# Swapping antibody side chains against a NifU family protein

The surface this antibody covers is a patchwork of helices and loops, with exposed hydrophobic side chains set among lysines and arginines. It belongs to a SUF system NifU family Fe-S cluster assembly protein from Cyanophyceae. All structures and binding effects here are computed rather than measured, and could be mistaken.

Target: MNTQNHLRNLQHQTILERAKYPQNRGKTNPIDRYQIGDNPLCGDRIELTIKFSQTKQIIEDIKFQGKGCVLTIASADLMAEILLGKTREEALEITEKFRQMLKGEISLSDNLPKLNIFQGVSQFPIRIKCVLLSWHTLKTALESPN

Starting Fv: VH: EVQLVESGGGLVQPGKSLKLSCEASGFTFSSSVMHWVRQAPGRGLESVAYISSDSSNTKYADAVKGRFTVSRDNAKNLLFLQMNILKSEDTAMYYCARDDSDILYWGQGTMVTVSS VL: DIQMTQSPSSLPASLGDRVTINCQASQDLLILLNWYQQKPGKAPKLLIYYAEFLADGVPSRFSGSGSGRDSSFTISSLESEDIGSYYCQQSNVLPVTFGPGTKLEIK

This is the structural model for those sequences.
Amino acid sequence: MNTQNHLRNLQHQTILERAKYPQNRGKTNPIDRYQIGDNPLCGDRIELTIKFSQTKQIIEDIKFQGKGCVLTIASADLMAEILLGKTREEALEITEKFRQMLKGEISLSDNLPKLNIFQGVSQFPIRIKCVLLSWHTLKTALESPN
Amino acid sequence: EVQLVESGGGLVQPGKSLKLSCEASGFTFSSSVMHWVRQAPGRGLESVAYISSDSSNTKYADAVKGRFTVSRDNAKNLLFLQMNILKSEDTAMYYCARDDSDILYWGQGTMVTVSS
Amino acid sequence: DIQMTQSPSSLPASLGDRVTINCQASQDLLILLNWYQQKPGKAPKLLIYYAEFLADGVPSRFSGSGSGRDSSFTISSLESEDIGSYYCQQSNVLPVTFGPGTKLEIK
């Protein structure tokens, strides 16, 4: 119990720090993709911009703007960090694994340990939607024509 | 300047209906989650109703389910609470509350008194 | 629904005292816990949000701490203008719910 409470407190502190001091708020230059995501249940709105490599295969930058709860902002900031340098296919794969973890369908492996700060969210369906908003917005952006 | 102004309260007899309004200004109403919260005289705060920013989802306290309906008009920046089959235990100050990133901001309230 | 408790329910205190109010929830709130002050005849006023952040214009003698199920609110040195009722409020799960309140009185 004390070990579980310490881990939970550390995870909560990490979420708060990312929401308070996000490193990836802004817009990319250039903007190769633009996508809006909304969550009317929480009143959240995220705007994503993406910069691709010249071959269009690699995500060179992701930035976000908008308004949301601490979970939404922390998740968007962490997503931008994790998906930097990934291929489009890798980004979609990571997104699906994270969705499955939040819904309790799988456990995340050692290769995505930063995302474990959200493990307590799986108990709260509305908060799952907050955490996934940026990831769903990214998926929509990557699956758009062109 | 953010403002929430409730109106429509008053003295009503049990079994009657009353419709409360809340006029919002100074923020993007159409993207905000809204709540109605009430406080009986000398008592604590109690959630009455919730409505999502696009009206797609609502929730009610058990004590008012089937009798109260929350709605909104995003074009006019109005939140409503239709209160039917009023009971004496519905006597309270009714507050309109803006939910901004999980933080509640309150109007001044409108008093509803249900008494014969 | 998330059940909220608050202690004490009534708190007589002297000017200059350090005052602490505790709040407990039936489920994990993550960090989605706010504190409000209510003066007689007035609407609640935000003091602390996300468990620990001071709202704009709120004096630094007010503070909050906690996460998960347990939170506390402290006034470091009580002033006469601090008379009123204090409520914790959770925003993690709908419907939002409130602690029963703490009435703070100067003795």

Numbering is sequential along each chain. Antibody residues carry VH or VL, and all others are the target's. Each step is compared with the reference, the best design so far, and only improvements carry forward.

## Step 1: VH D102T and VL L30P

Problem: VH D102 forms a salt bridge with R127, and VL L30 rests against F124. What do these swaps do to affinity?

Solution: They sharply reduce predicted affinity. No reliable pose emerges, so contacts cannot show whether the lost charge or the proline matters more.

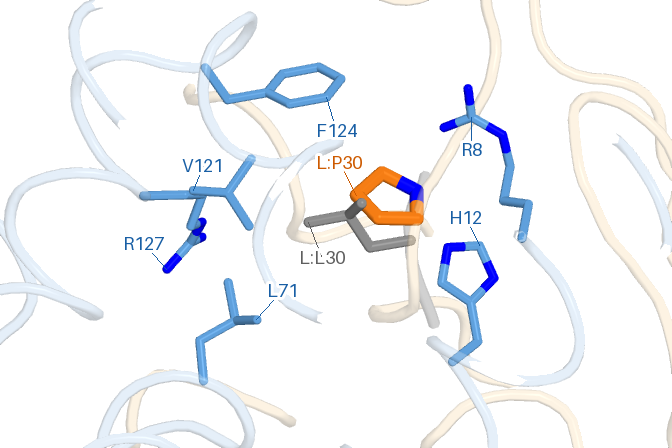
VL L30P near F124 and R127, with the old side chain gray, the new one orange and target residues blue. In every panel, a dashed line is a polar contact in that particular model; some don't hold up in repeat predictions, and the text doesn't count them.

## Step 2: VH S31T and VL L30P

Problem: VH S31 grazes G43, while VL L30 meets F124. Is this pair favourable for binding?

Solution: No, it is predicted to be very unfavourable. The threonine brushes G43 and K67 and the proline still meets F124, but VH D100 loses its K67 salt bridge, and VL contacts with F124 and H12 disappear. Proline's constrained backbone may distort its loop.

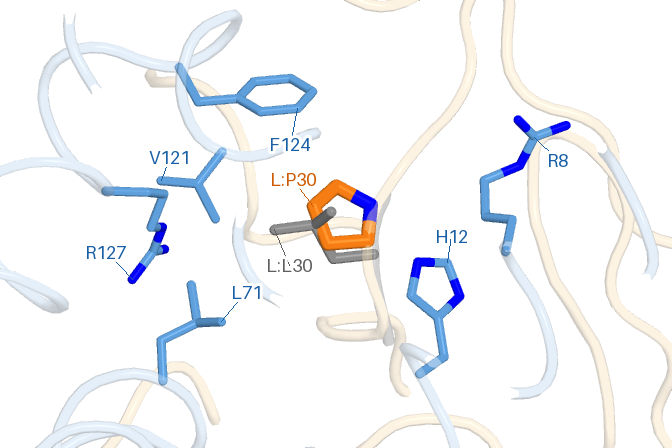
VL L30P beside H12, V121 and F124.

## Step 3: VH Y50Q and VL V93A

Problem: VH Y50 hydrogen-bonds to the L41 backbone, and VL V93 touches F124. Is the variant's binding stronger or weaker?

Solution: Much weaker, by prediction. Neither replacement holds a steady contact, probably because both are shorter. Either loss could be responsible.

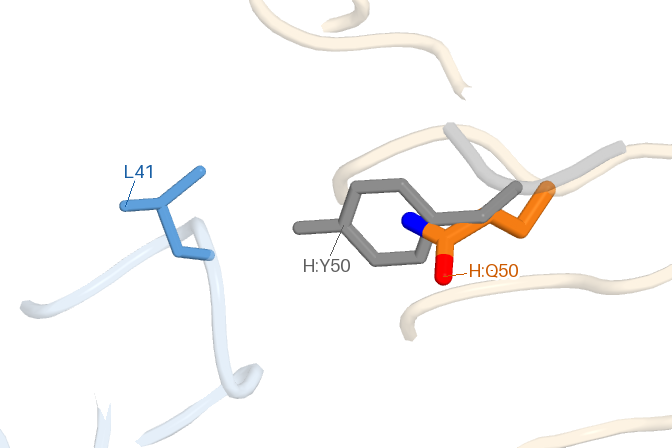
VH Y50Q beside L41.

## Step 4: VL Y50L and VL S91T

Problem: VL Y50 lies against V70, and the VL S91 backbone hydrogen-bonds to R127. How does the variant compare with the reference?

Solution: Its predicted affinity matches closely. Leucine reaches both V70 and L16, while threonine keeps the R127 bond, plausibly because that bond needs no particular side chain.

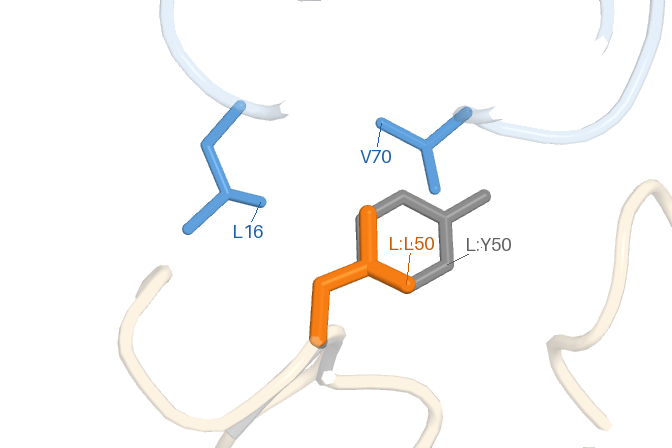
VL Y50L with L16 and V70.

## Step 5: VH S53W and VL L30H

Problem: VH S53 shares a backbone hydrogen bond with P40, and VL L30 contacts F124. What happens to affinity?

Solution: Computed affinity plunges, and the pose is uncertain. Tryptophan may be too bulky, or histidine too polar for leucine's place.

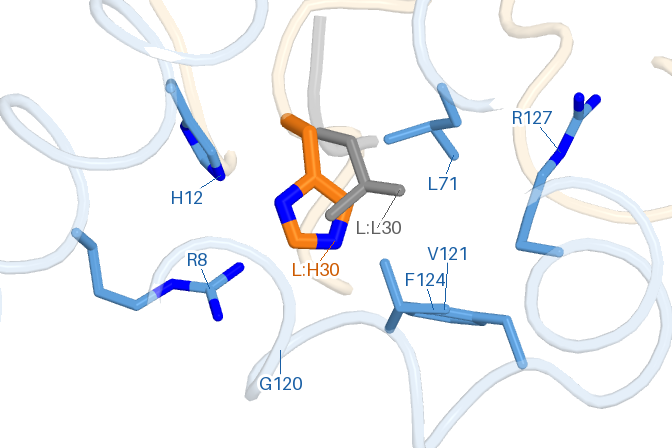
VL L30H laid onto the reference pose, near V121 and F124.

## Step 6: VL D28N and VL L32M

Problem: VL D28 pairs with positively charged R8 and touches F124, while VL L32 leans on R127. Are the swaps favourable?

Solution: They are predicted to be neutral. Asparagine keeps F124 without the salt bridge, and methionine adds L71. Either the bridge contributes little or the new packing offsets its loss.

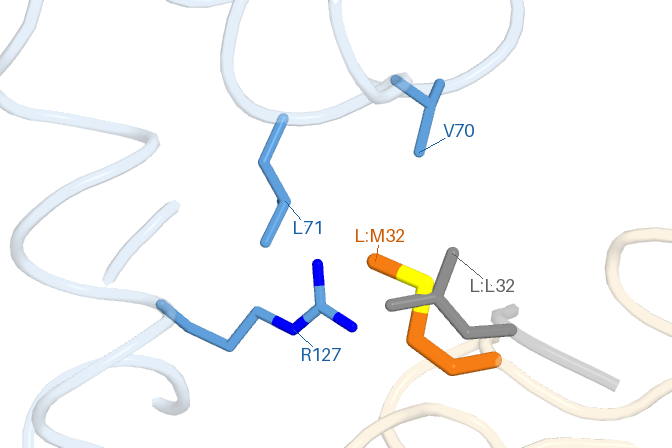
VL L32M near L71 and R127.

## Step 7: VL Y50F

Problem: VL Y50 sits against V70. Without its hydroxyl, is binding stronger or weaker?

Solution: Weaker, as modelled. Phenylalanine touches V70 and L16, and VL L30 gains a backbone hydrogen bond to H12. These contacts do not explain the decline.

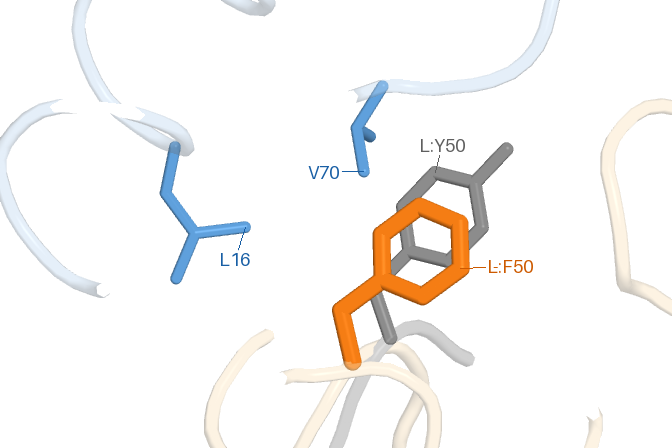
VL Y50F with L16 and V70.

## Step 8: VH S53Y and VL D28R

Problem: VH S53 bonds to the P40 backbone, while VL D28 engages R8 and F124. How does this variant measure up?

Solution: Its expected affinity is close to the reference's. Tyrosine keeps the P40 bond, adds packing, and hydrogen-bonds to D38 and the D44 backbone. Arginine, however, puts like charge near R8, and VL N92 loses a bond to R127. Gains and losses may cancel.

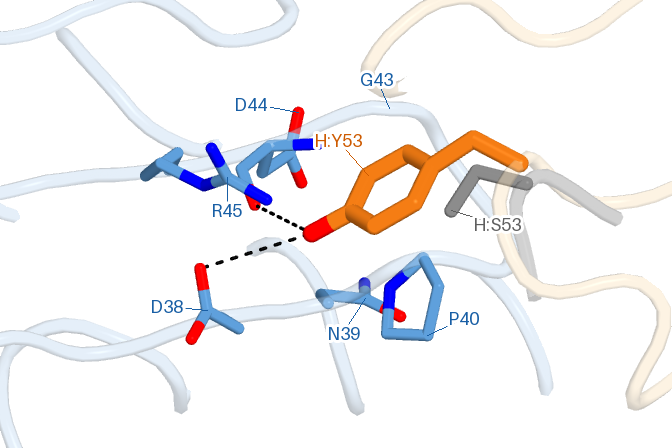
VH S53Y among D38, P40 and D44.

## Step 9: VH D102Q and VL L32W

Problem: Both original residues meet R127, VH D102 through a salt bridge and VL L32 through packing. What does replacing them do to affinity?

Solution: It lowers predicted affinity. Glutamine touches R127 without pairing charges. Tryptophan adds V70 and L71, but VL contacts with F124, L16 and H12 drop away. Lost attraction, crowding or both could be the cause.

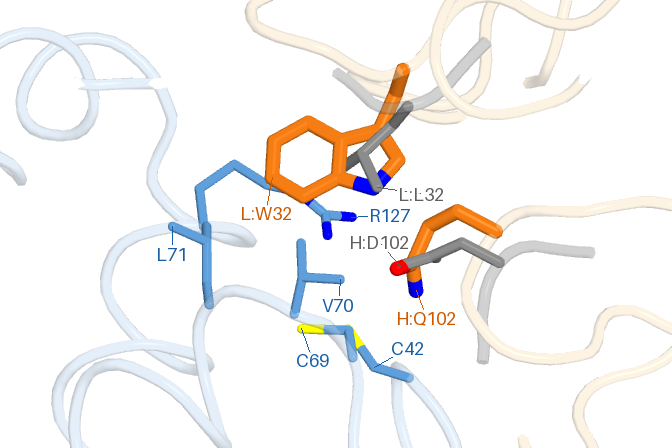
VL L32W and VH D102Q around V70, L71 and R127.

## Step 10: VL E52P

Problem: VL E52 lies against L16. Is proline a favourable change?

Solution: Yes, predicted binding improves, and this becomes the reference. Proline keeps L16, while VL L30 gains R127 and VL S67 leaves H12. Removing a negative charge beside a hydrophobic residue may help, as may stiffening the loop.

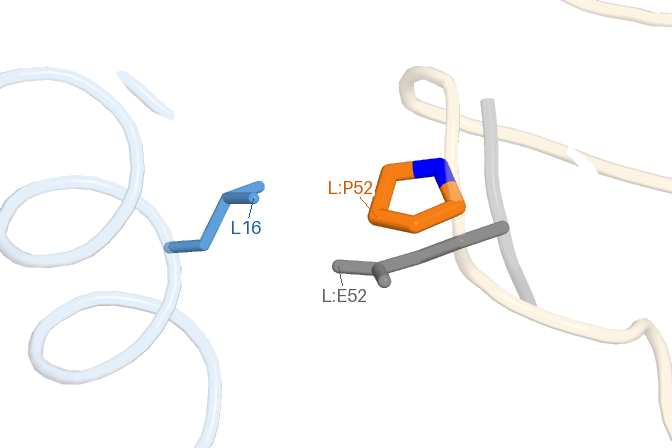
VL E52P beside L16.

## Step 11: VH Y50V and VL Y50W

Problem: VH Y50 bonds to the L41 backbone, and VL Y50 covers V70. Does binding get stronger or weaker?

Solution: Far weaker, by prediction. Tryptophan retains V70, but valine makes no lasting contact. Together with step 3, this suggests the VH tyrosine's hydrogen bond matters, though neither step isolates it.

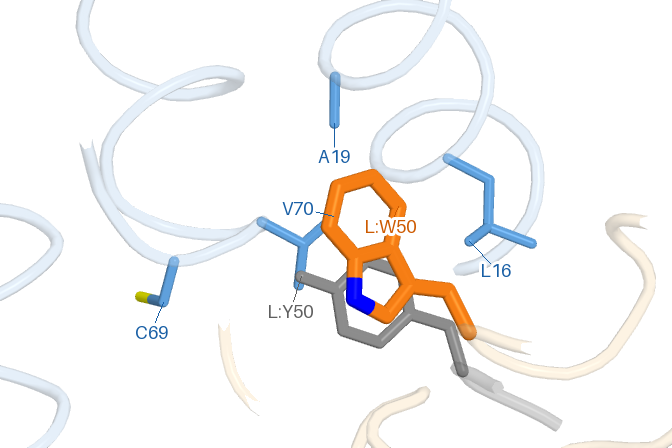
VL Y50W near L16 and V70.

## Step 12: VH D54I and VL L30N

Problem: VH D54 touches P40, and VL L30 now nestles among G120, V121, F124 and R127. How does the variant compare?

Solution: Its computed binding falls far short of the reference, with no dependable pose. Polar asparagine probably suits this largely hydrophobic niche poorly, although the VH swap may contribute.

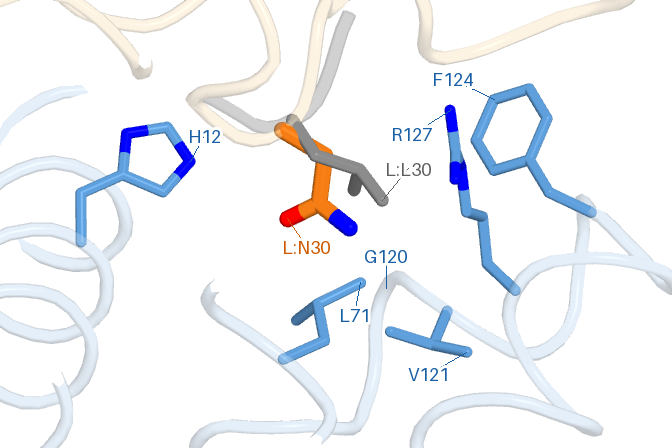
VL L30N near G120, V121 and F124.

## Step 13: VL L32I and VL Y50S

Problem: VL L32 contacts R127, and VL Y50 contacts V70. What do the swaps do to affinity?

Solution: They leave predicted affinity about unchanged. Both new residues only skim the target, but VL L30 and VL I31 pick up L71, perhaps compensating for lost packing.

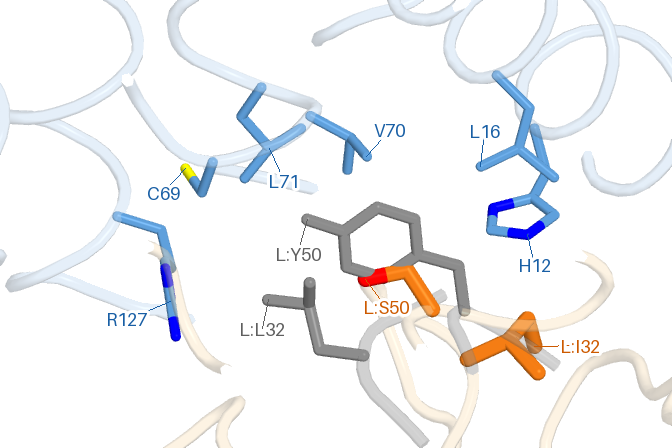
VL Y50S and VL L32I near H12, V70 and R127.

## Step 14: VH S53T and VL I31L

Problem: VH S53 bonds to the P40 backbone, while VL I31 touches H12, L16 and V70. Is this pair favourable?

Solution: Yes, by prediction, and both swaps join the reference. Threonine adds packing and further hydrogen bonding at P40, and leucine trades V70 for I15. VH also gains contacts with K67, G68 and C69. The fit seems closer, but neither swap can claim sole credit.

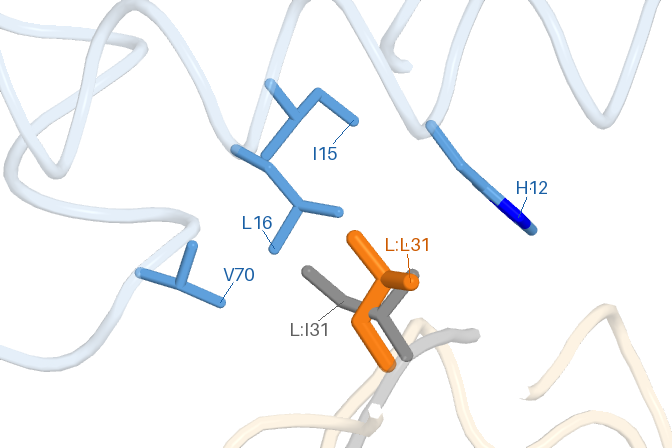
VL I31L with H12, I15 and L16.

## Step 15: VH V33L

Problem: VH V33 rests on C42. With a longer side chain, is binding stronger or weaker?

Solution: Weaker, as computed. Leucine reaches G43 as well as C42, but VH T53 loses its hold on P40. The extra bulk probably pushes the neighbouring loop away.

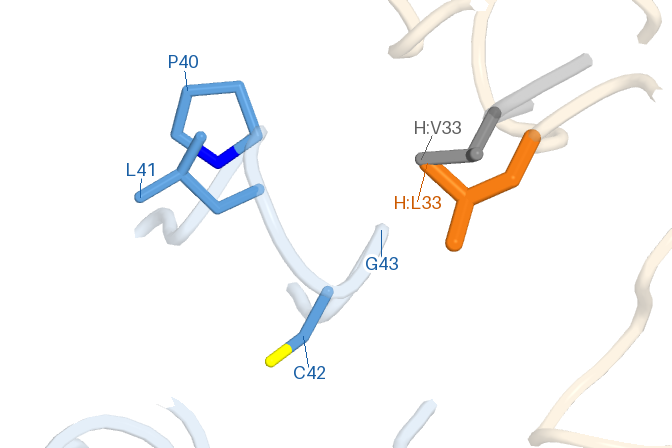
VH V33L beside P40, C42 and G43.

## Step 16: VH D100E and VL P52R

Problem: VH D100 forms a salt bridge with K67, and VL P52 touches L16. How does the variant compare with the reference?

Solution: It outperforms the reference in predicted affinity, and both swaps are kept. The longer glutamate preserves the bridge and also lies against K67. Arginine retains L16, while VL S67 loses its bond to N9. Either swap could drive the gain, but proline's rigidity appears dispensable.

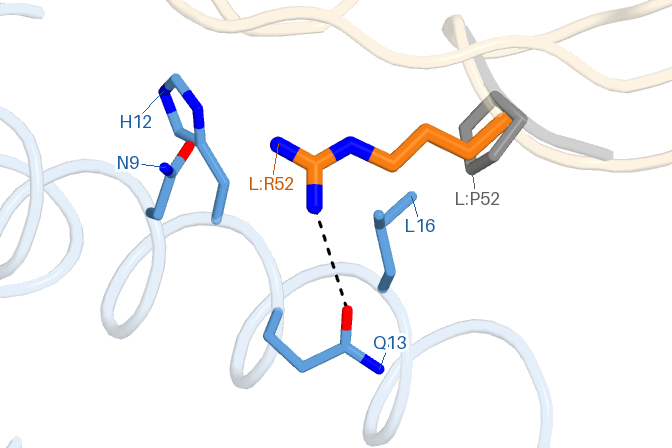
VL P52R near N9, Q13 and L16.

## What this target wants

The best design carries VH S53T, VH D100E, VL I31L and VL E52R, and is predicted to bind far better than the start.

Final Fv: VH: EVQLVESGGGLVQPGKSLKLSCEASGFTFSSSVMHWVRQAPGRGLESVAYISTDSSNTKYADAVKGRFTVSRDNAKNLLFLQMNILKSEDTAMYYCARDESDILYWGQGTMVTVSS VL: DIQMTQSPSSLPASLGDRVTINCQASQDLLLLLNWYQQKPGKAPKLLIYYARFLADGVPSRFSGSGSGRDSSFTISSLESEDIGSYYCQQSNVLPVTFGPGTKLEIK

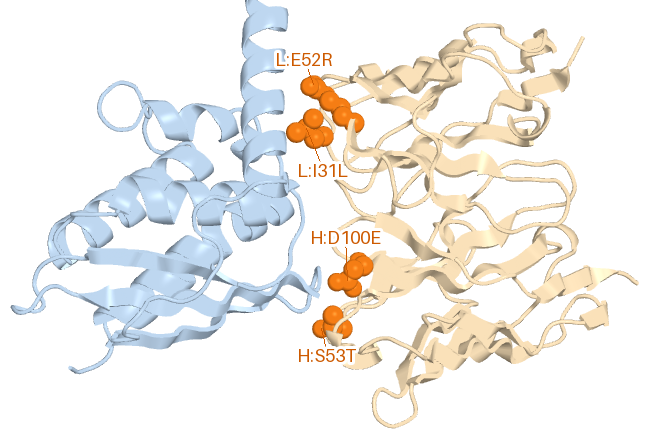
The final complex, with the target pale blue, the antibody pale orange and changed side chains as orange spheres.

Along the P40 to C42 loop, the predictions favour a hydrogen-bonding tyrosine at VH 50, threonine at VH 53 and compact valine at VH 33. They also favour acidic residues at VH 100 and VH 102, facing K67 and R127.

On the VL side, they favour leucine at VL 30 against V121 and F124, leucine at VL 31 against I15 and L16, and valine at VL 93 beside F124. Proline or arginine is preferred over glutamate at VL 52. Most of these preferences come from paired swaps and remain tentative.

The predictions argue against proline or polar residues at VL 30, shortening VH Y50, neutralising VH D102 and putting phenylalanine at VL 50. Added bulk at VH 33 or VL 32 also deserves caution, since its new contacts can come at the expense of existing ones.